# Minibinder replacements against a DUF1488 family protein

The target is a DUF1488 family protein from Rhodospirillales.

Target sequence: MSLQFLGETGVYLPQKDAIRITALTVGAHIGCLATRSALSAIGCSRDDPPRKLVDRFEQNRLLFEIAAMIKYRRSTNPNVSMLLISDEDLKTLEPTPRETTATLPASGAAPRKARRRPAHLR

Starting binder: MATFRFRIPEPPVLDARGYRVVVYGILTDDDGTEERFVVFQPGAERDYVMEPISEEEYDALAAQ

Modelled complex:
């Protein structure tokens, strides 16, 4: 199974209140939509202008791509042409505590250190 | 609901074939069945492939 995501910047669709990116699989295009609930889960506010929504989406794009790949793999519909990625789908993703800033936003998020620390001297 | 416990390697790691690994982890189904996966880039930066991997391959990635 594979999805190839086209490298285009996500497009905010006002009528759907979602950001769309496009993936390819076996000669077919799949629209992947980050819904409002998913955007809220990554810290978007209802008052954010579309440009800010897209910026926040792009900062978290890998999470949405992982969620889409998992949802596609688990789909029983071989003719799926659209994947809606909601906050429920993002909740299935459990990053490790010491990884990148691509974690789901949550209250109480502490500053994270990206550099390694020598732990062998404990 | 299924869960995917994953790591985004930092710094980037390569799999045994030399492809850049962007994510690896364990997908646990609702019945508790676990599958290990890697997400790697065979070419273009956003061209991702998700494949199942063995416990040995997973452990090799995790050891890096």
């Amino acid at each position: 199974m594979s999805l190839q995501f086209l490298g285009e910047t996500g497009v905010y669709l006002p009528q759907k209140d979602a950001i769309r990116i496009t993936a390819l699989t076996v000669g077919a295009h799949i629209g992947c939509l980050a819904t409002r609930s998913a955007l809220s889960a990554i810290g978007c506010s209802r008052d954010d202008p579309p440009r800010k929504l897209v910026d926040r989406f792009e900062q978290n794009r890998l999470l949405f791509e992982i969620a889409a790949m998992i949802k596609y793999r688990r789909s029983t519909n071989p003719n799926v042409s659209m994947l809606l990625i909601s906050d429920e789908d993002l909740k299935t993703l459990e990053p490790t505590p010491r990884e990148t800033t691509a974690t789901l936003p949550a209250s109480g998020a502490a500053p994270r250190k990206a550099r390694r620390r020598p732990a062998h001297l404990r | 609901m299924a869960t995917f416990r994953f790591r985004i390697p930092e710094p980037p790691v390569l799999d045994a074939r030399g492809y850049r690994v962007v994510v690896y982890g364990i997908l646990t189904d609702d019945d508790g069945t676990e599958e290990r996966f890697v997400v790697f880039q065979p070419g273009a930066e956003r061209d991702y492939v998700m494949e199942p991997i063995s416990e040995e391959e997973y452990d090799a990635l995790a050891a890096q």

All structures and binding outcomes here come from computation, not experiment.

## Trial 1: R7Y + E51D

Binder R7 lies near the like charge of target R98, while E51 has no steady contact. The variant matches the starting design in predicted affinity and is not kept. Y7 packs on target T96 and P97, and D51 hydrogen-bonds to target S2, without evident net benefit.

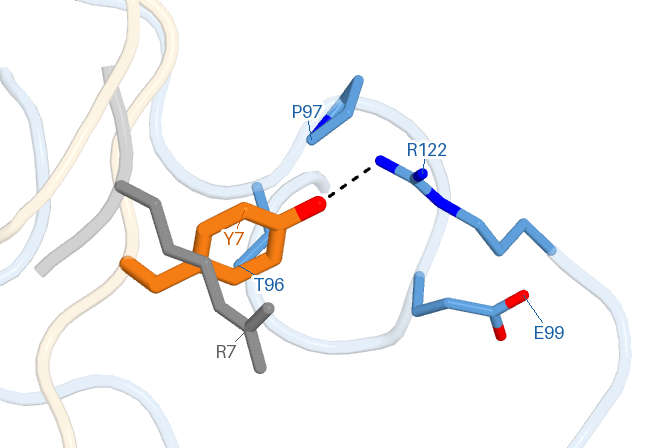
R7Y beside target T96, P97, E99 and R122, with the old side chain gray, the new one orange and target residues blue. The close-ups each come from a single predicted structure, whose polar contacts are dashed; the text goes by what most predictions agree on, which may be fewer bonds.

## Trial 2: T3I + E35D

Binder T3 packs on target E94, and E35 forms a salt bridge with target R73. Should these replacements be adopted, the target is predicted to be held about as tightly, so the starting design stays. I3 still touches target E94, while the shorter D35 loses the bridge, which may therefore be dispensable.

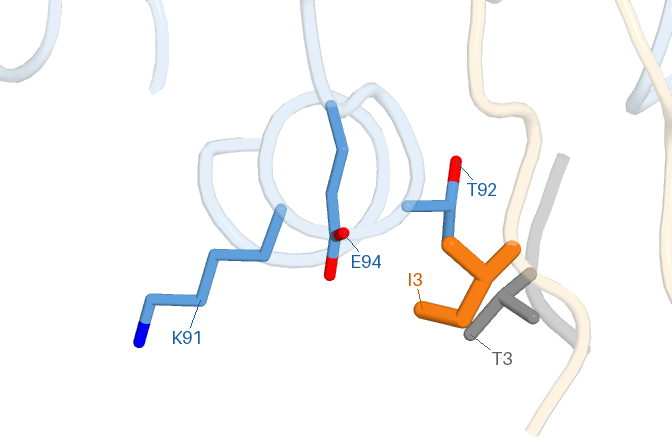
T3I with target K91, T92 and E94.

## Trial 3: T3K + F6R + I8L + D47G

Binder F6 pairs its backbone with target E94 and T96 and packs on L63, I66, L93, E94 and P95. T3, I8 and D47 touch target E94, L62 and Q4, respectively. The set weakens predicted affinity and is dropped. R6 retains only target P95, and the other new residues make glancing contact. A charged side chain probably suits this largely hydrophobic site poorly.

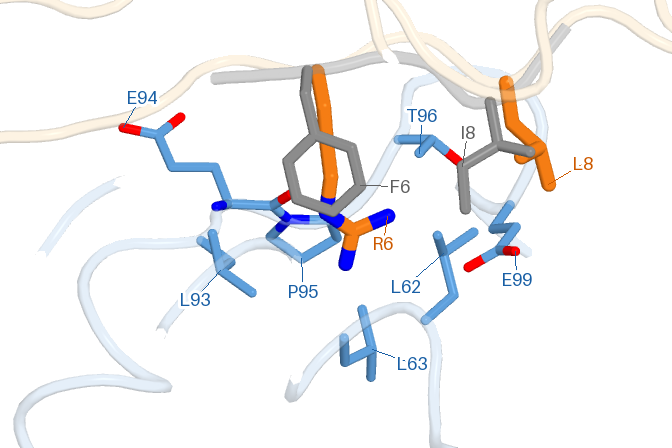
F6R and I8L with target L62, L63 and L93 through T96.

## Trial 4: R5Q + M50Q

Binder R5 rests on target E94, and M50 on target M1, M69 and I70. Predicted affinity falls far below that of the starting design, which is retained. Q5 only grazes the target. Q50 hydrogen-bonds to the target M1 backbone and touches S2 and M69, but leaves I70. Lost hydrophobic packing or the lost positive charge near target E94 could be responsible.

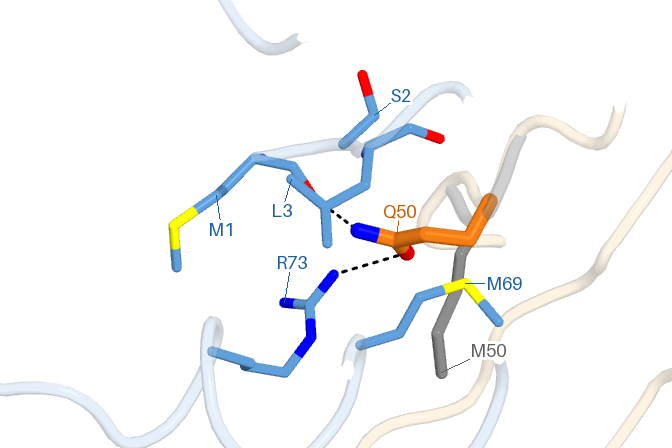
M50Q with target M1, S2, L3, M69 and R73, the old binder overlaid on the new pose.

## Trial 5: T3S + V23E + L27W + Y48K

Binder T3 touches target E94, V23 packs on target L62 and I66, and L27 grazes target I70. Y48 lies against target F5, L62, E65 and M69, hydrogen-bonding to E65. With these replacements, the target is expected to be held far more weakly, and they are discarded. No reliable binding arrangement emerges. Placing charges against a hydrophobic helix face is one plausible cause.

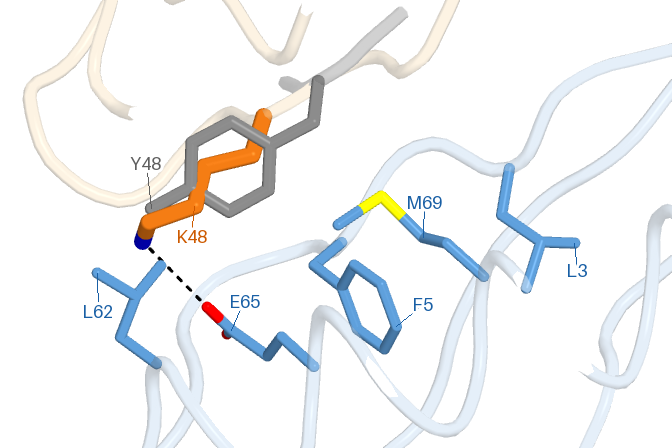
Y48K with target L3, F5, L62, E65 and M69.

## Trial 6: F4L + P9L + E10L + D47Y

Binder F4 packs on target I66, I70 and L93 and pairs its backbone with T92 and E94. D47 touches target Q4, while P9 and E10 make little or no contact. The combination lowers predicted affinity and is not kept. The binder shifts, and L4 loses target I66 and the backbone pairing, although Y47 engages target S2, L3 and Q4. Leucine may fill the phenylalanine site incompletely.

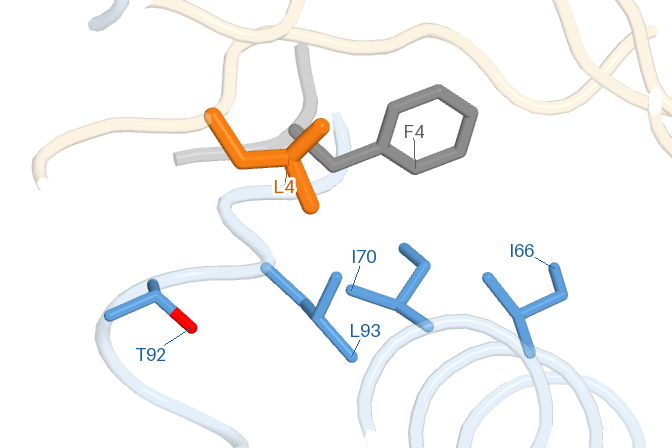
F4L with target I66, I70, T92 and L93.

## Trial 7: F6K + I8K + P9R + V39L

Binder F6 sits between the target's helix and its L93–P95 strand. I8 touches target L62, V39 touches target M69, and P9 has no steady partner. The variant has much lower predicted affinity and is dropped. The model finds no dependable placement for it, possibly because lysines replace hydrophobic groups facing target L62, L63 and I66.

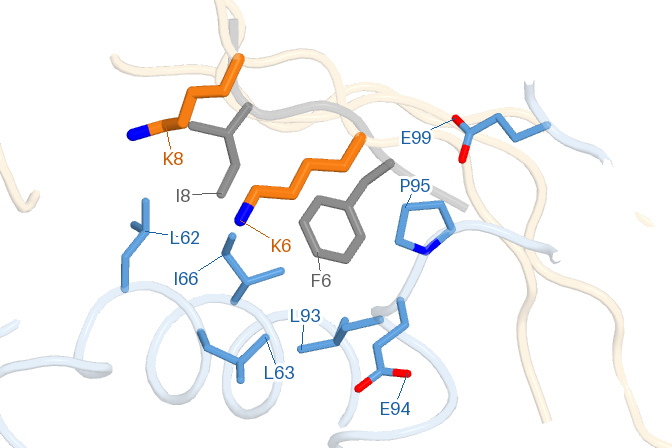
F6K and I8K with target L62, L63, I66, L93, E94 and P95.

## Trial 8: R7F + A62R

Binder R7 sits near target R98, and A62, in the binder's helix, has no steady contact. With this pair, the target is predicted to be held more tightly, and the variant becomes the best design so far. F7 packs on target T96, P97 and R98, while R62 makes no steady contact. Trading charge repulsion for packing may help, but tyrosine offered a similar trade in trial 1 without a gain, so F7 cannot take the credit alone.

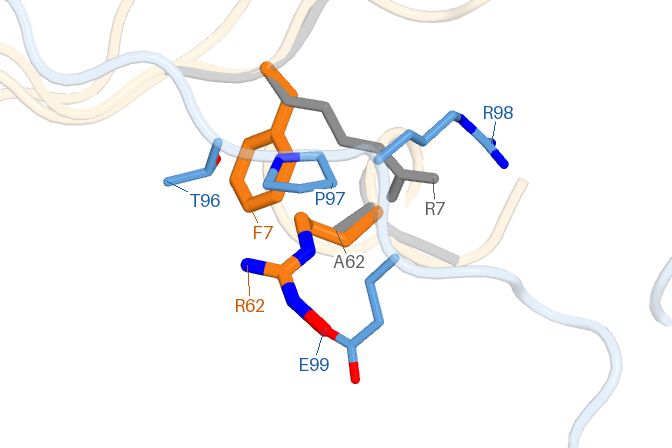
R7F and A62R with target T96, P97, R98 and E99, the old binder overlaid on the new pose.

## Trial 9: P42K + Y48T

Binder P42 has no steady partner. Y48 now pairs its backbone with target L3, packs on F5, E65 and M69, and hydrogen-bonds to E65. The pair leaves predicted affinity about as it is and is not carried forward. In a shifted pose, T48 keeps the bond to target E65 and pairs with F5, while K42 grazes target Q4. The tyrosine ring appears unnecessary here.

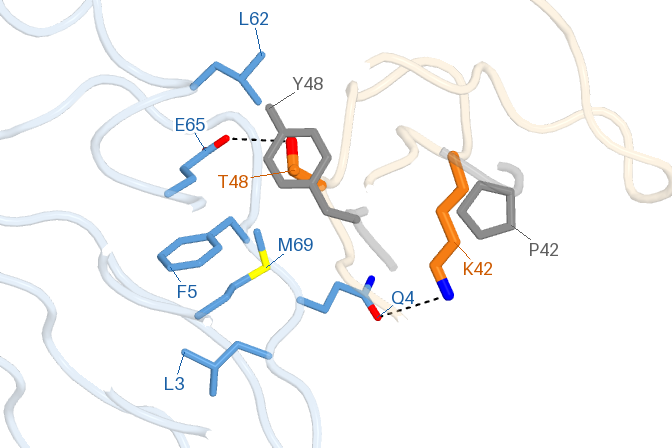
Y48T and P42K with target L3, Q4, F5, L62, E65 and M69.

## Trial 10: F4N + M50L

Binder F4 lies on target I66, I70 and L93. M50 packs on target M1 and I70 and pairs with the M1 backbone. Predicted affinity is far below that of the best design so far, and both replacements are dropped. N4 keeps target I70 and hydrogen-bonds to R74, but loses the strand pairing, and binder F6 loses contacts too. L50 leaves target I70 for M69 and R73. A loosened strand probably contributes.

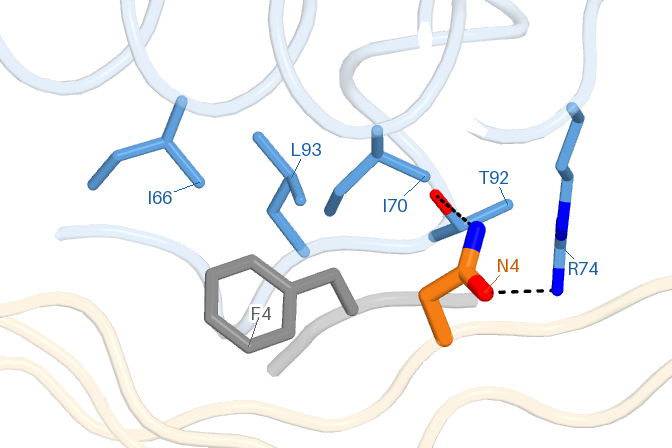
F4N with target I66, I70, R74, T92 and L93.

## Trial 11: V49A + Q64E

Binder V49 brushes target M1 and S2, and the backbone of Q64 hydrogen-bonds to target R98. Should the pair be adopted, modelled binding would be weaker, so it is set aside. A49 remains marginal, E64 has no steady contact, and binder I8 leaves target L62. These peripheral changes offer no clear explanation.

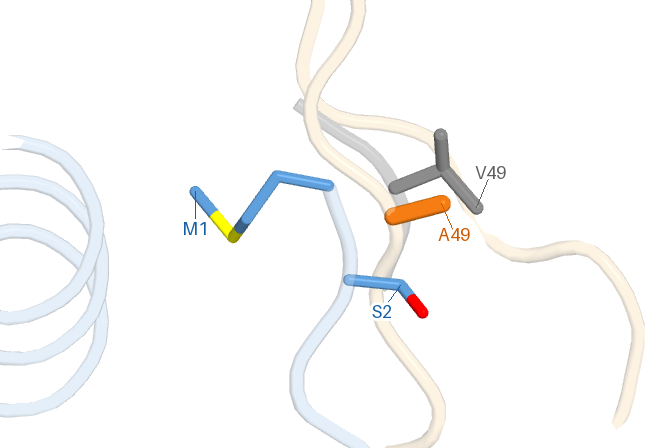
V49A with target M1 and S2.

## Trial 12: F4I + R46Y

Binder F4 joins strand pairing to packing on target I66, I70 and L93. R46 pairs with target F5, packs on F5 and the like-charged R61, and forms a salt bridge with E65. The replacements greatly weaken predicted affinity and are discarded. The complex cannot be modelled with confidence. Loss of either the ring at position 4 or the salt bridge could explain this.

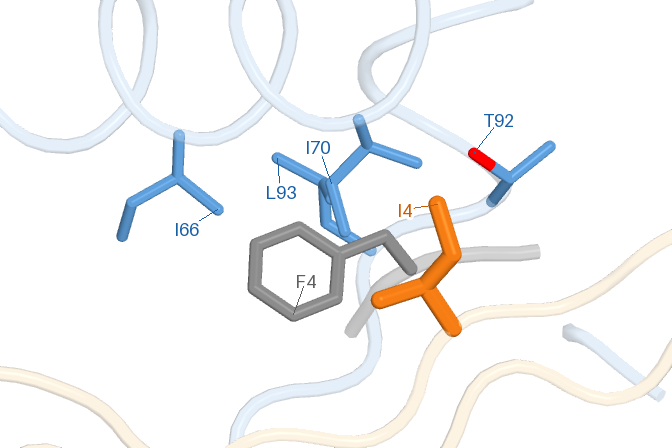
F4I with target I66, I70, T92 and L93.

## Trial 13: Y24W + M50I

Binder Y24 has no steady contact, while M50 engages target M1 and I70. The variant has lower predicted affinity and is not kept. W24 finds no partner, and I50 touches only target M69. The pose shifts, moving binder R46 from target F5 and E65 to G7 and E58. Like glutamine and leucine, isoleucine misses target I70, suggesting that methionine's long, flexible, nonpolar chain fits best.

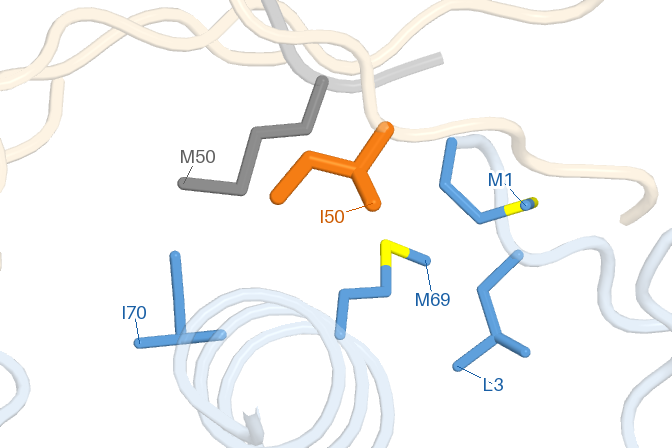
M50I with target M1, L3, M69 and I70.

## Trial 14: V23A + D47Y

Binder V23 packs on target I66, and D47 on target Q4. With these replacements, the target is expected to be held more weakly, and neither is retained. Y47 still touches target Q4, but A23 hardly reaches I66. Reduced hydrophobic packing is a likely cause, although D47Y also appeared in the weaker variant of trial 6.

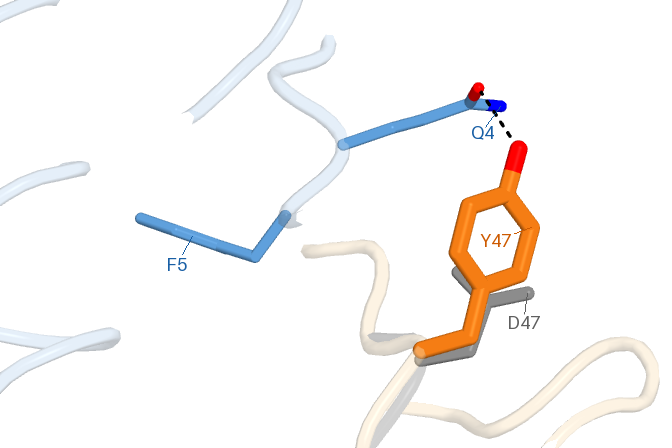
D47Y with target Q4 and F5, the old binder overlaid on the new pose.

## Trial 15: F6Y + E10K

Binder F6 packs on target I66 and L93–P95, with backbone bonds to E94 and T96. E10 grazes target R98. The pair reduces predicted affinity and is dropped. Y6 keeps the strand contacts but loses target I66 as the pose shifts, and K10 brushes target P118. The hydroxyl may be unwelcome here, or K10 may disfavor the target's arginine-rich tail.

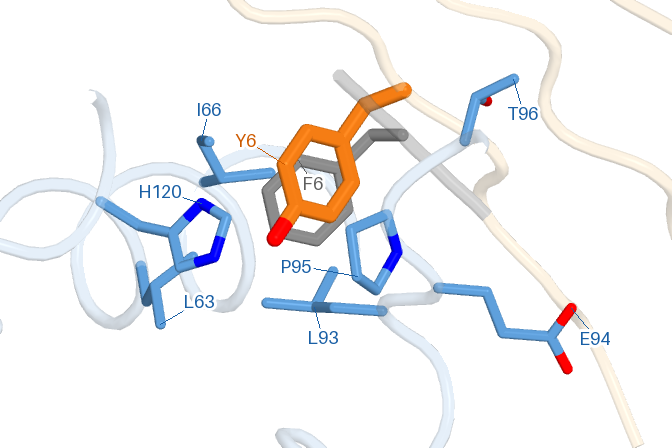
F6Y with target L63, I66, L93 through T96 and H120.

## Trial 16: A2P + R5K + F37M + Y48T

Binder A2 grazes target R74 and T92, R5 packs on target E94, and F37 on target R73. Y48 engages target L3, F5, E65 and M69. Predicted affinity rises, and this variant becomes the best design so far. P2 packs on target R74 and T92, while K5 and M37 keep their predecessors' partners. T48 bonds to target F5 and E65, and a shift brings binder V23 onto target L62 and binder L27 onto I70. Proline may stiffen the binder's N-terminus, but no single replacement is isolated.

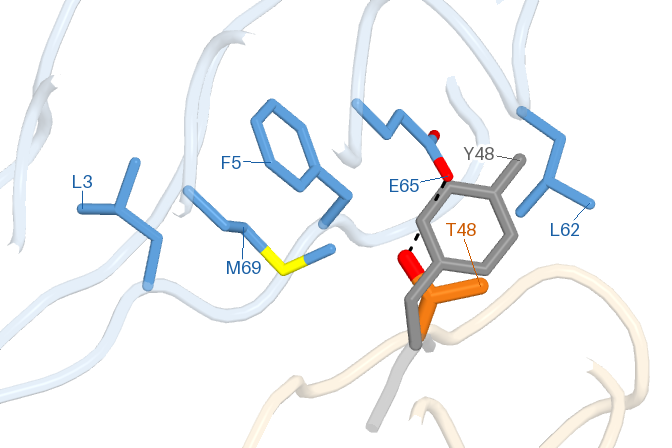
Y48T with target L3, F5, L62, E65 and M69.

## Trial 17: M37F + E45S + T48Y + P52E

Binder M37 packs on target R73, which P52 grazes. T48 bonds to target F5 and E65, and E45 has no steady contact. Should the set be adopted, the target is predicted to be held far more weakly, so it is dropped. F37 keeps target R73, E52 forms a salt bridge with it, and S45 finds no partner. Y48 pairs with target F5 and touches L62 but loses E65. Binder P2 loses target T92, and binder D30 its bridge to target R74. These losses may matter, but F37 and Y48 were tolerated earlier, so the cause is uncertain.

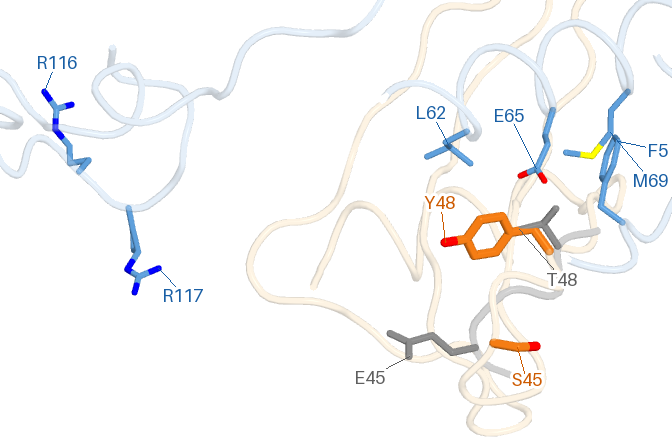
T48Y and E45S with target F5, L62, E65, M69, R116 and R117.

## Final design

The best design is that of trial 16, carrying A2P + R5K + R7F + F37M + Y48T + A62R. Its interface is modelled with confidence, and its predicted affinity is far above that of the start.

Final binder: MPTFKFFIPEPPVLDARGYRVVVYGILTDDDGTEERMVVFQPGAERDTVMEPISEEEYDALRAQ

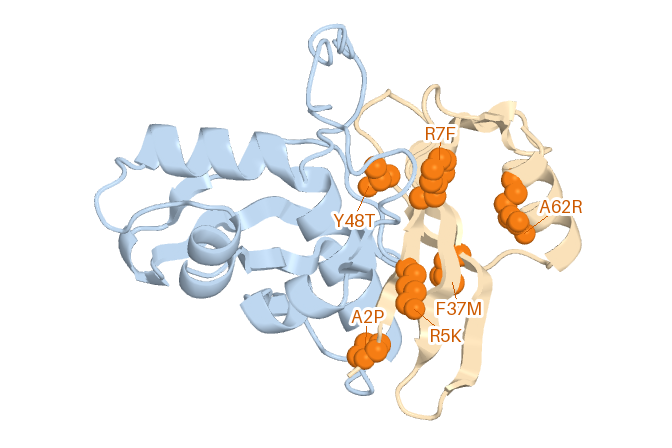
The final complex, with the target pale blue, the binder pale orange and side chains differing from the start as orange spheres.

## What the predictions favor

The predictions favor a binder strand paired with target T92–T96, with phenylalanine at binder positions 4 and 6. F4 covers target I66, I70 and L93, and F6 covers L93–P95. Every variant altering either scores lower in predicted affinity, though always alongside other replacements.

The target's helix face favors hydrophobic partners: binder V23 on L62 and I66, L27 on I70, V39 on M69, and M50 on M69 and I70. Near the target's N-terminus, binder T48 supplies backbone pairing with F5 and a hydroxyl suited to bonding with E65.

Complementary charges line the edges, with binder D29 and D30 at target R74, K5 at E94, and R46 at E58. Binder E35, at target R73, appears more tolerant. P2, M37, F7 and R62 arrive in favorable combinations, but the last two make no steady contact in the final model.

The predictions argue against charged or smaller side chains at binder positions 4, 6 and 23, against replacing M50, and against gaining peripheral contacts at the cost of strand pairing or hydrophobic packing.